# Editing a minibinder against a Roadblock/LAMTOR2 domain protein

A loop aspartate marked this site, placing a negative charge beside a helix lined with small side chains. The target was a Roadblock/LAMTOR2 domain-containing protein from Micromonosporaceae, and its partner a 75-residue minibinder. All structures, and the binding outcomes judged from them, were computed rather than measured.

Target: MIDNRGAAVEPLPRRERSARFDGPPASAHRESLAGPDTDHAVRTQLAGLRHALPGVRGCVVAGVDGLLISHDLTGDPEPHDLAALAATTFGLGRQAGLALRHGPFRESTVHSHRGYFAVYAVSETVLLAVLGDDGLNVARLHLEARPLANRLADLLHVRTA

Starting binder: SVTLKDIAIQGMKMLLEILNSLPGDSPEKEELIADIKEKLAEAEEADEEDKDEIHEAMQDLNRAQNRVNDFIAAR

Backbone model:
């Protein structure tokens, strides 16, 4: 069954409907959104959080559609997987706010037995997601992550106001 | 265990239930339902071992969620 990579008979029908999903490839689109100096500045800001706050394993910056923009995350999960999960969390959080009439999404924290997964709005279209261990000080995370999200919005030229 | 493919499929099914629960019909609602049904079918066929297909299914879910939220917000 898995004797070679992807036998043609198993793939979904490949039709021009793929063009409906998205324009250019995600990687090409990400490059057009930020220059090299901006990419470096974003990565530096992300690493700064991990260095400043014990228990942070890493973080990603992504579109609310789950397209990865930048990251400071090694090991599991892969940055693209975390970006996808973060976008799903953002979308559900925004939906809850609409249902409860609470206004725009700001943040969501998932506290599980072995860790934290937090998602912060950077703008209406960009998010910051932070992955942390169970020893993470959540109050410190919120104090550090909100100014970080504001700096990221400035660096990426995305504004909520 | 729950996979990203599972999340994409279940998430799209939930979005369809939300849209079907909203009162009123409109061309925009019908188009959104039809688009999500198409993405759901594609996600169901995605090869679990093909990371590109799985990430595409998740992106489709996330874009669908955003469109549903925009539709609700505009009401």
């Amino acid at each position: 069954m898995i004797d070679n990579r992807g036998a043609a008979v198993e793939p979904l029908p490949r039709r021009e409907r793929s063009a409906r999903f998205d324009g250019p490839p995600a990687s090409a689109h990400r490059e057009s959104l930020a220059g090299p100096d901006t990419d470096h500045a974003v990565r530096t800001q992300l690493a700064g959080l991990r260095h400043a706050l014990p228990g942070v394993r890493g973080c990603v910056v992504a579109g609310v559609d789950g397209l990865l923009i930048s990251h400071d995350l090694t090991g599991d999960p892969e940055p693209h997987d975390l970006a996808a999960l973060a976008a799903t969390t953002f979308g559900l959080g925004r939906q809850a706010g609409l249902a409860l009439r609470h206004g725009p999404f700001r943040e969501s924290t998932v506290h599980s037995h072995r860790g934290y997964f937090a998602v912060y709005a950077v703008s209406e279209t960009v998010l910051l997601a932070v992955l942390g261990d169970d020893g993470l000080n959540v109050a410190r995370l919120h104090l550090e992550a909100r100014p970080l999200a504001n700096r990221l919005a400035d660096l990426l030229h995305v504004r909520t106001a | 265990s729950v996979t990203l493919k599972d999340i994409a499929i279940q998430g799209m099914k939930m979005l369809l239930e939300i849209l079907n629960s909203l009162p009123g019909d409109s061309p925009e609602k019908e188009e959104l339902i039809a688009d999500i049904k198409e993405k759901l079918a594609e996600a169901e066929e995605a090869d679990e071992e093909d990371k590109d297909e799985i990430h595409e299914a998740m992106q489709d879910l996330n874009r669908a969620q955003n469109r549903v939220n925009d539709f609700i917000a505009a009401r």

That aspartate, target Asp65, faced the binder's third helix. Every edit was made to the binder, and each design was compared with the parent sequence, the best up to that point.

## 1. Glu42 and Glu45

Leucine in place of Glu42 and isoleucine in place of Glu45 were predicted to be tolerated but were not kept. As the binder shifted, position 42 in helix 2 went from grazing target Arg17 to grazing Arg15, while position 45 stayed free. Neither hydrophobic side chain found much to cover.

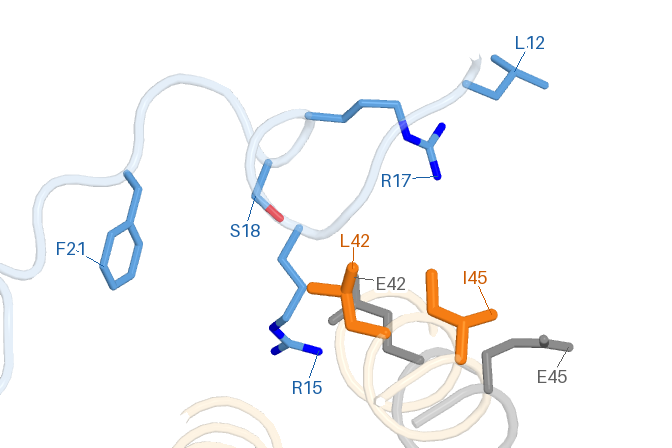
Leucine and isoleucine (orange) in place of Glu42 and Glu45 (gray), with target Arg15 and Arg17 (blue). Only one of the repeated predictions is pictured each time, with dashes for its possible hydrogen bonds; the discussion ignores those that don't recur across predictions.

## 2. Glu49 and Asn62

With lysine in place of Glu49 and glycine in place of Asn62, the design ranked far worse, and its pose became uncertain. Asn62, in helix 3, had rested against target Asp65 and Ala87, hydrogen-bonding to Thr88 and the Ala84 backbone. Losing that amide probably mattered more than changing Glu49, a loop residue without a steady target partner.

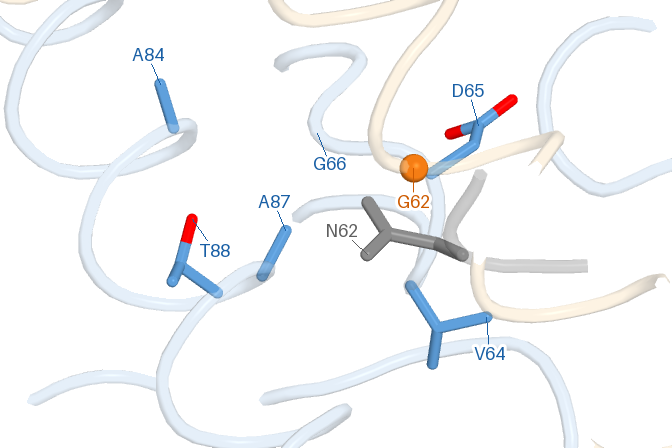
Glycine in place of Asn62, with target Asp65, Ala84 and Thr88.

## 3. Ile7 and Ala46

Predicted affinity was much lower with leucine in place of Ile7 and arginine in place of Ala46. No reliable pose emerged. Ile7, in helix 1, had only brushed target Leu85, and loop residue Ala46 lay outside the interface, so contacts did not explain the drop.

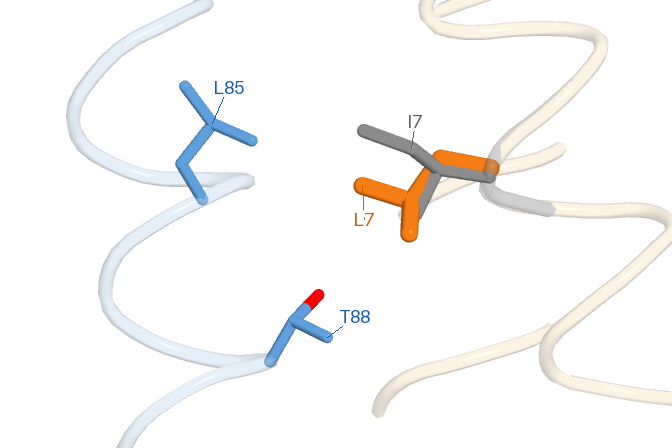
Leucine in place of Ile7, overlaid on the parent pose, with target Leu85 and Thr88.

## 4. Lys39 and Arg63

Tyrosine in place of Lys39 and asparagine in place of Arg63 were together predicted to be damaging. Both positions lost contact with target Phe21, and the short, neutral asparagine could not keep arginine's salt bridge to target Asp65. The binder also shifted, breaking links to target Arg20 and Gln95.

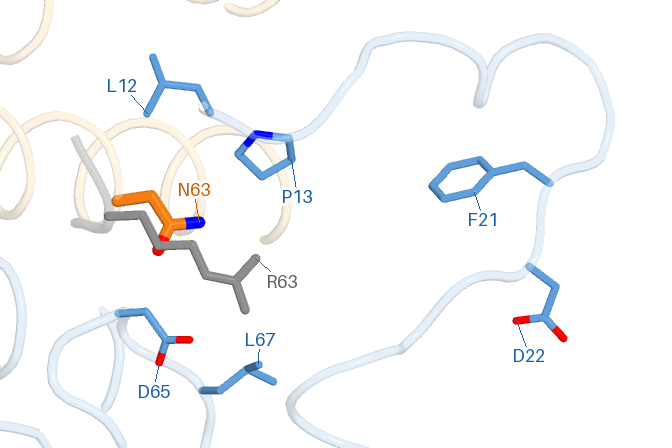
Asparagine in place of Arg63, with target Phe21 and Asp65.

## 5. Glu42 and Glu56

Tryptophan in place of Glu42 and phenylalanine in place of Glu56 left the ranking about level and were not adopted. The rings settled against target Arg15 and Arg20, respectively, as aromatics often do with arginine. Losing the binder's Asp35 salt bridge to target Arg20 and its Lys39 contact with target Phe21 may have offset this.

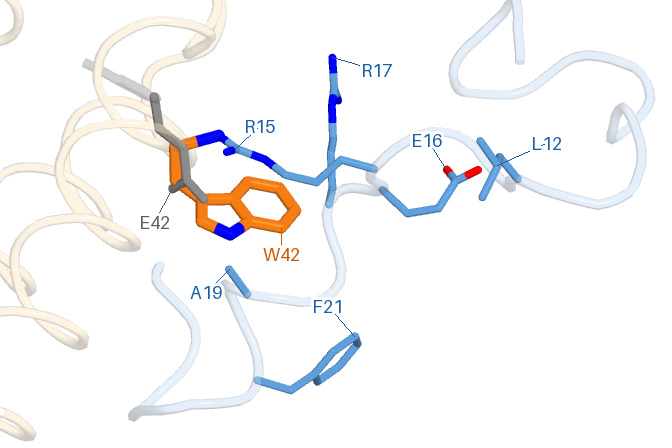
Tryptophan in place of Glu42, with target Arg15 and Arg17.

## 6. Ala46 and Glu56

Predicted affinity hardly moved with isoleucine in place of Ala46 and alanine in place of Glu56, and the parent sequence stood. Neither position engaged the target consistently, before or after.

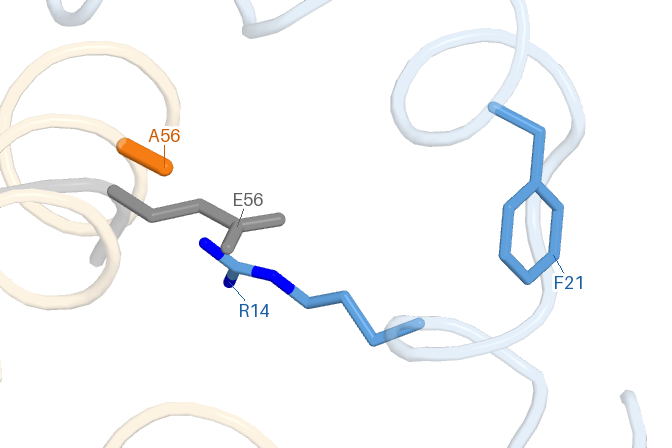
Alanine in place of Glu56, with target Arg14 and Phe21.

## 7. Ile7 and Asn69

The design with valine in place of Ile7 and glycine in place of Asn69 ranked far worse and could not be placed reliably. Asn69 had hydrogen-bonded to the target's Gly91 backbone while nestling against its Arg94, Gln95 and Leu98. Glycine would forfeit that fit and might loosen helix 3, though the Ile7 edit could also have contributed.

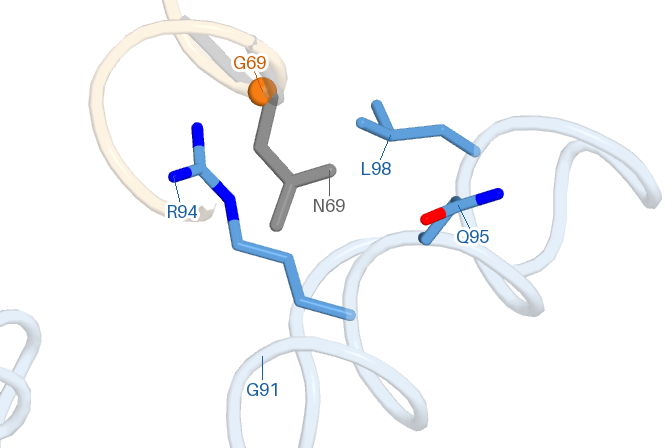
Glycine in place of Asn69, overlaid on the parent pose, with target Gly91, Arg94, Gln95 and Leu98.

## 8. Glu38 and Asp70

Tryptophan in place of Glu38 and alanine in place of Asp70 lowered predicted affinity. In a shifted pose, tryptophan reached target Leu12 and Pro13, but alanine gave up the salt bridge to target Arg94. That loss, alongside lost contacts with target Arg20 and Phe21, apparently outweighed the new packing.

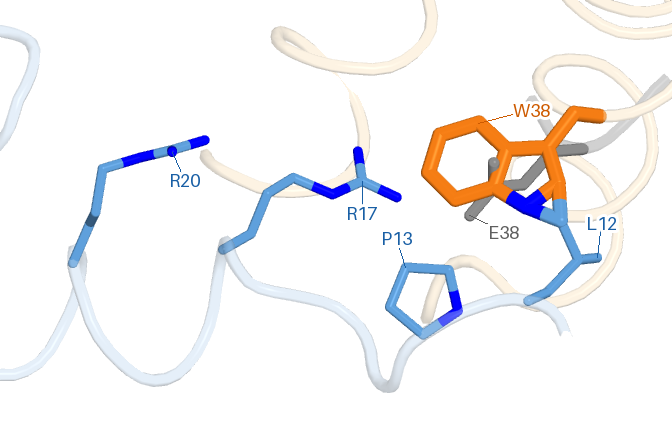
Tryptophan in place of Glu38, with target Leu12 and Pro13.

## 9. Leu4 and Glu45

With histidine in place of Leu4 and phenylalanine in place of Glu45, the design ranked worse. Position 4 still met target Asp81 and Leu85, though the more polar histidine may have suited Leu85 less well. Position 45 remained unengaged, and the binder moved, losing its salt bridge to target Arg20.

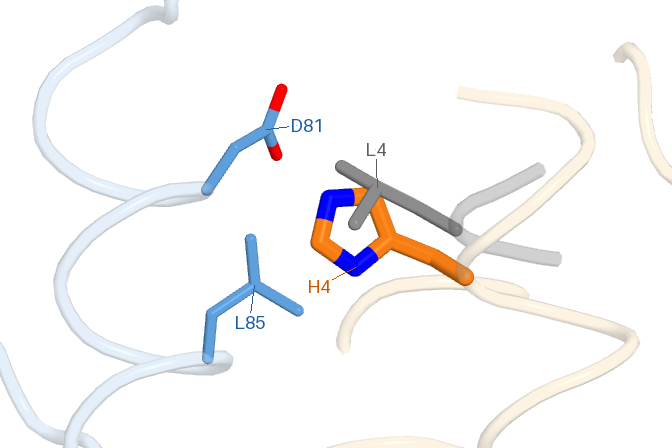
Histidine in place of Leu4, with target Asp81 and Leu85.

## 10. Asp35 and Gln59

Glutamate in place of Asp35 and lysine in place of Gln59 were predicted to be tolerated, without displacing the parent sequence. Lysine leaned on target Leu67, which glutamine had only skimmed. Meanwhile, the salt bridge to target Arg20, a hydrogen bond to Gln95 and some packing against Phe21 disappeared.

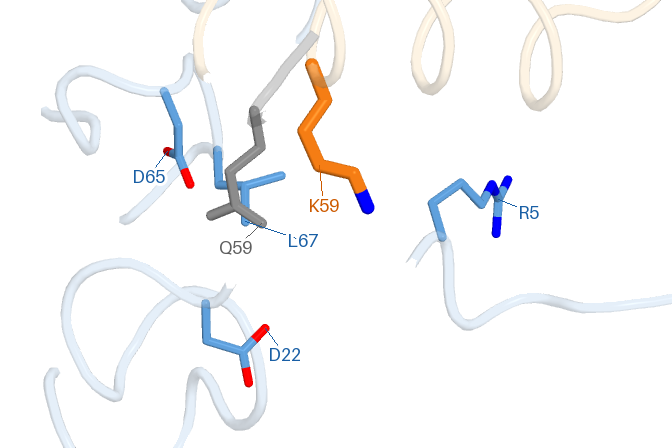
Lysine in place of Gln59, with target Asp65 and Leu67.

## 11. Ile7 and Ile18

Alanine in place of Ile7 plus glutamine in place of Ile18 was predicted to be damaging, and the pose became doubtful. These helix 1 isoleucines had made only glancing contact with target Leu85 and Gln95, so their hydrophobic bulk may instead have supported the binder's fold.

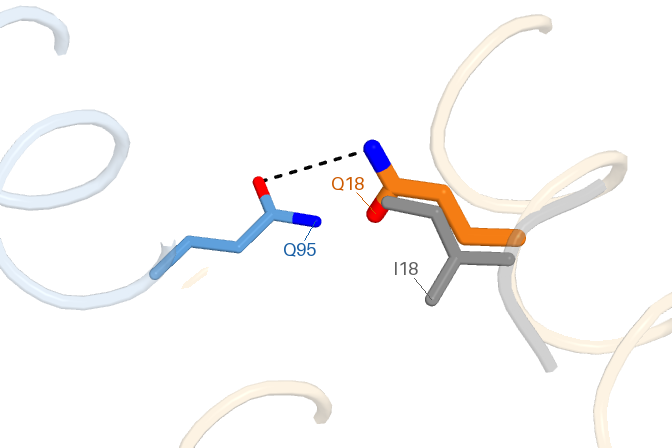
Glutamine in place of Ile18, with target Gln95.

## 12. Lys51 and Asn66

Predicted affinity fell sharply with arginine in place of Lys51 and tyrosine in place of Asn66, leaving no dependable pose. Arginine retained the charge that had paired with target Glu78 and Asp81. The likelier culprit was the bulky tyrosine, replacing a small amide hydrogen-bonded to the target's Val64 backbone.

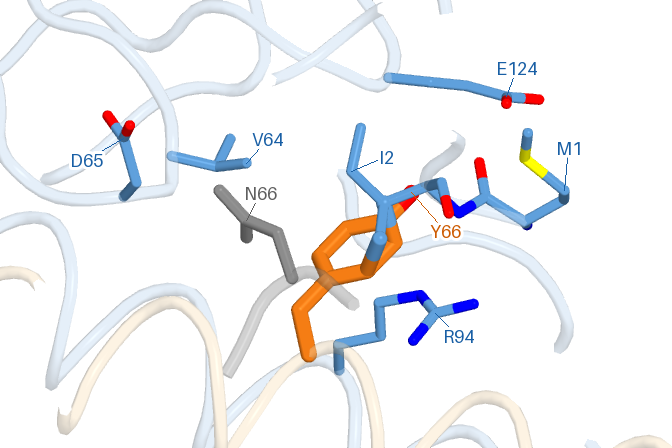
Tyrosine in place of Asn66, with target Val64, Asp65 and Arg94.

## 13. Asp60 and Asn62

Threonine in place of Asp60 with glutamine in place of Asn62 ranked far worse, and the binder's placement was unresolved. Asp60 had scarcely reached target Phe21. Glutamine kept the amide but added a carbon, perhaps overshooting target Ala84 and Thr88. Together with design 2, this suggested a strict size requirement at position 62.

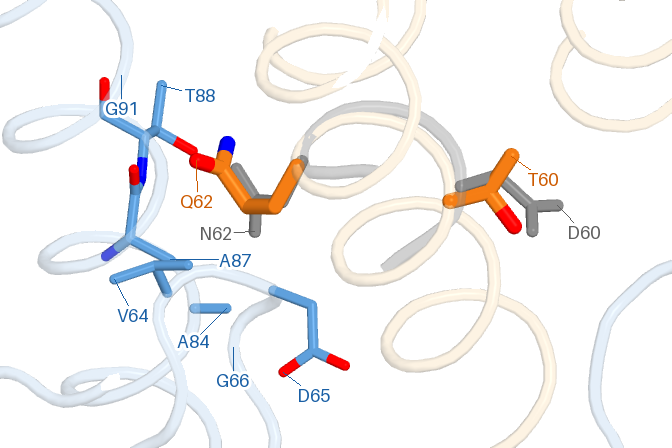
Glutamine in place of Asn62 and threonine in place of Asp60, overlaid on the parent pose, with target Ala84 and Thr88.

## 14. Leu15 and Arg63

With tyrosine in place of Leu15 and glutamine in place of Arg63, predicted affinity was lower and the pose unclear. As in design 4, position 63 lost the charge that complemented target Asp65. Leu15 had no lasting target contact, but a larger ring there might have disturbed the fold.

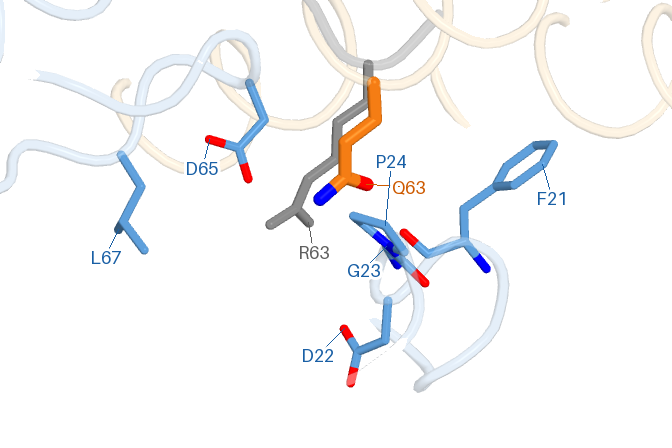
Glutamine in place of Arg63, with target Phe21 and Asp65.

## 15. Met12 and Gln59

With leucine in place of Met12 and isoleucine in place of Gln59, the design ranked far better and became the parent sequence. Glutamine had merely brushed target Asp65 and Leu67, whereas isoleucine fitted against both, plus Ala26 and Gly66. A branched hydrophobic group apparently filled this patch better than glutamine or lysine. Position 12 stayed off the interface, though an indirect contribution remained possible.

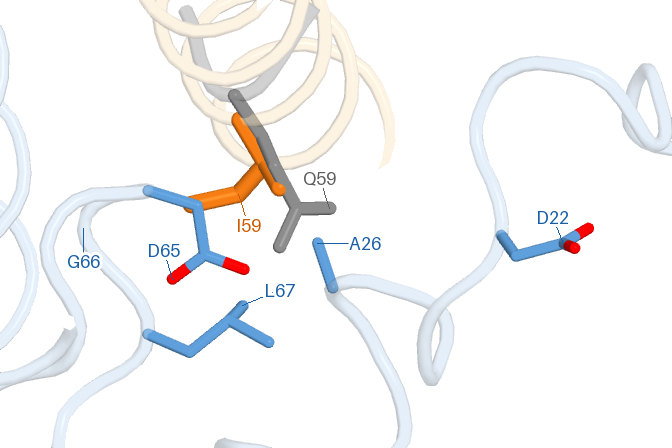
Isoleucine in place of Gln59, with target Ala26, Asp65, Gly66 and Leu67.

## 16. Gln10 and Ile18

Aspartate in place of Gln10 and leucine in place of Ile18 were predicted to be advantageous as a pair and were kept. In helix 1, position 10 still had no steady partner and position 18 still grazed target Gln95. The pose shifted, costing binder Lys51 its salt bridge to target Asp81. These contacts did not account for the gain.

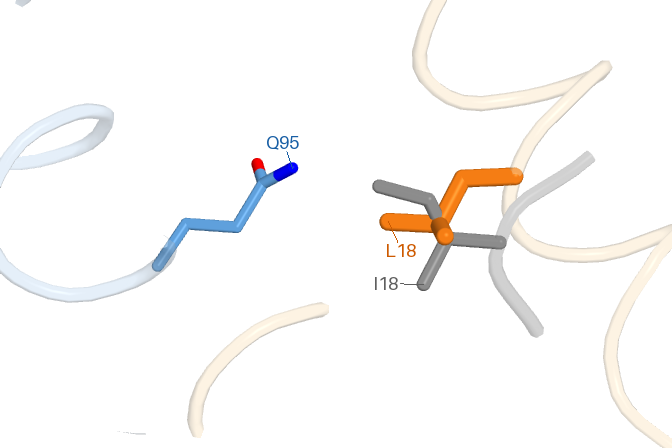
Leucine in place of Ile18, with target Gln95.

## What the target wanted

Design 16 was best overall. Carrying Asp10, Leu12, Leu18 and Ile59, it ranked far better than the start and had a confidently predicted interface.

Final binder: SVTLKDIAIDGLKMLLELLNSLPGDSPEKEELIADIKEKLAEAEEADEEDKDEIHEAMIDLNRAQNRVNDFIAAR

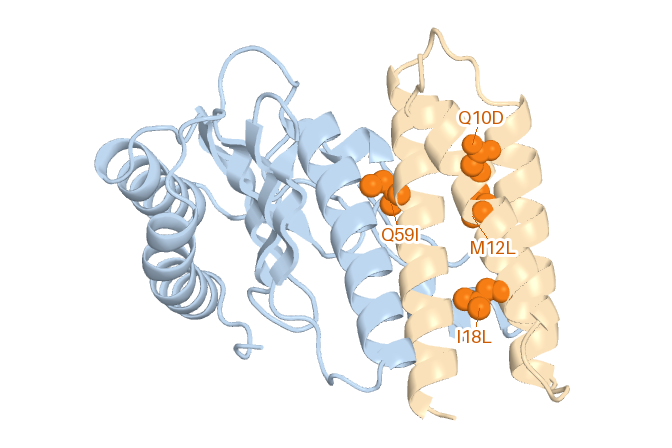
The final complex, with the target pale blue, the binder pale orange and the edited side chains as orange spheres.

The predictions favored an interface carried by helix 3, although paired edits left each residue's share an inference. Compact asparagines at binder positions 62, 66 and 69 hydrogen-bonded to the target backbone, and hydrophobic Ile59 covered the loop around target Leu67. Positive Arg63 paired with target Asp65, and negative Asp70 with target Arg20 and Arg94. At the edges, nonpolar Leu4 and Ile72 met target Leu85 and Leu98, respectively.

The predictions argued against resizing those asparagines, neutralizing binder positions 63 or 70, making positions 4 or 18 polar, or altering Ile7. Designs that added hydrophobic bulk to helix 2 brought no predicted gain.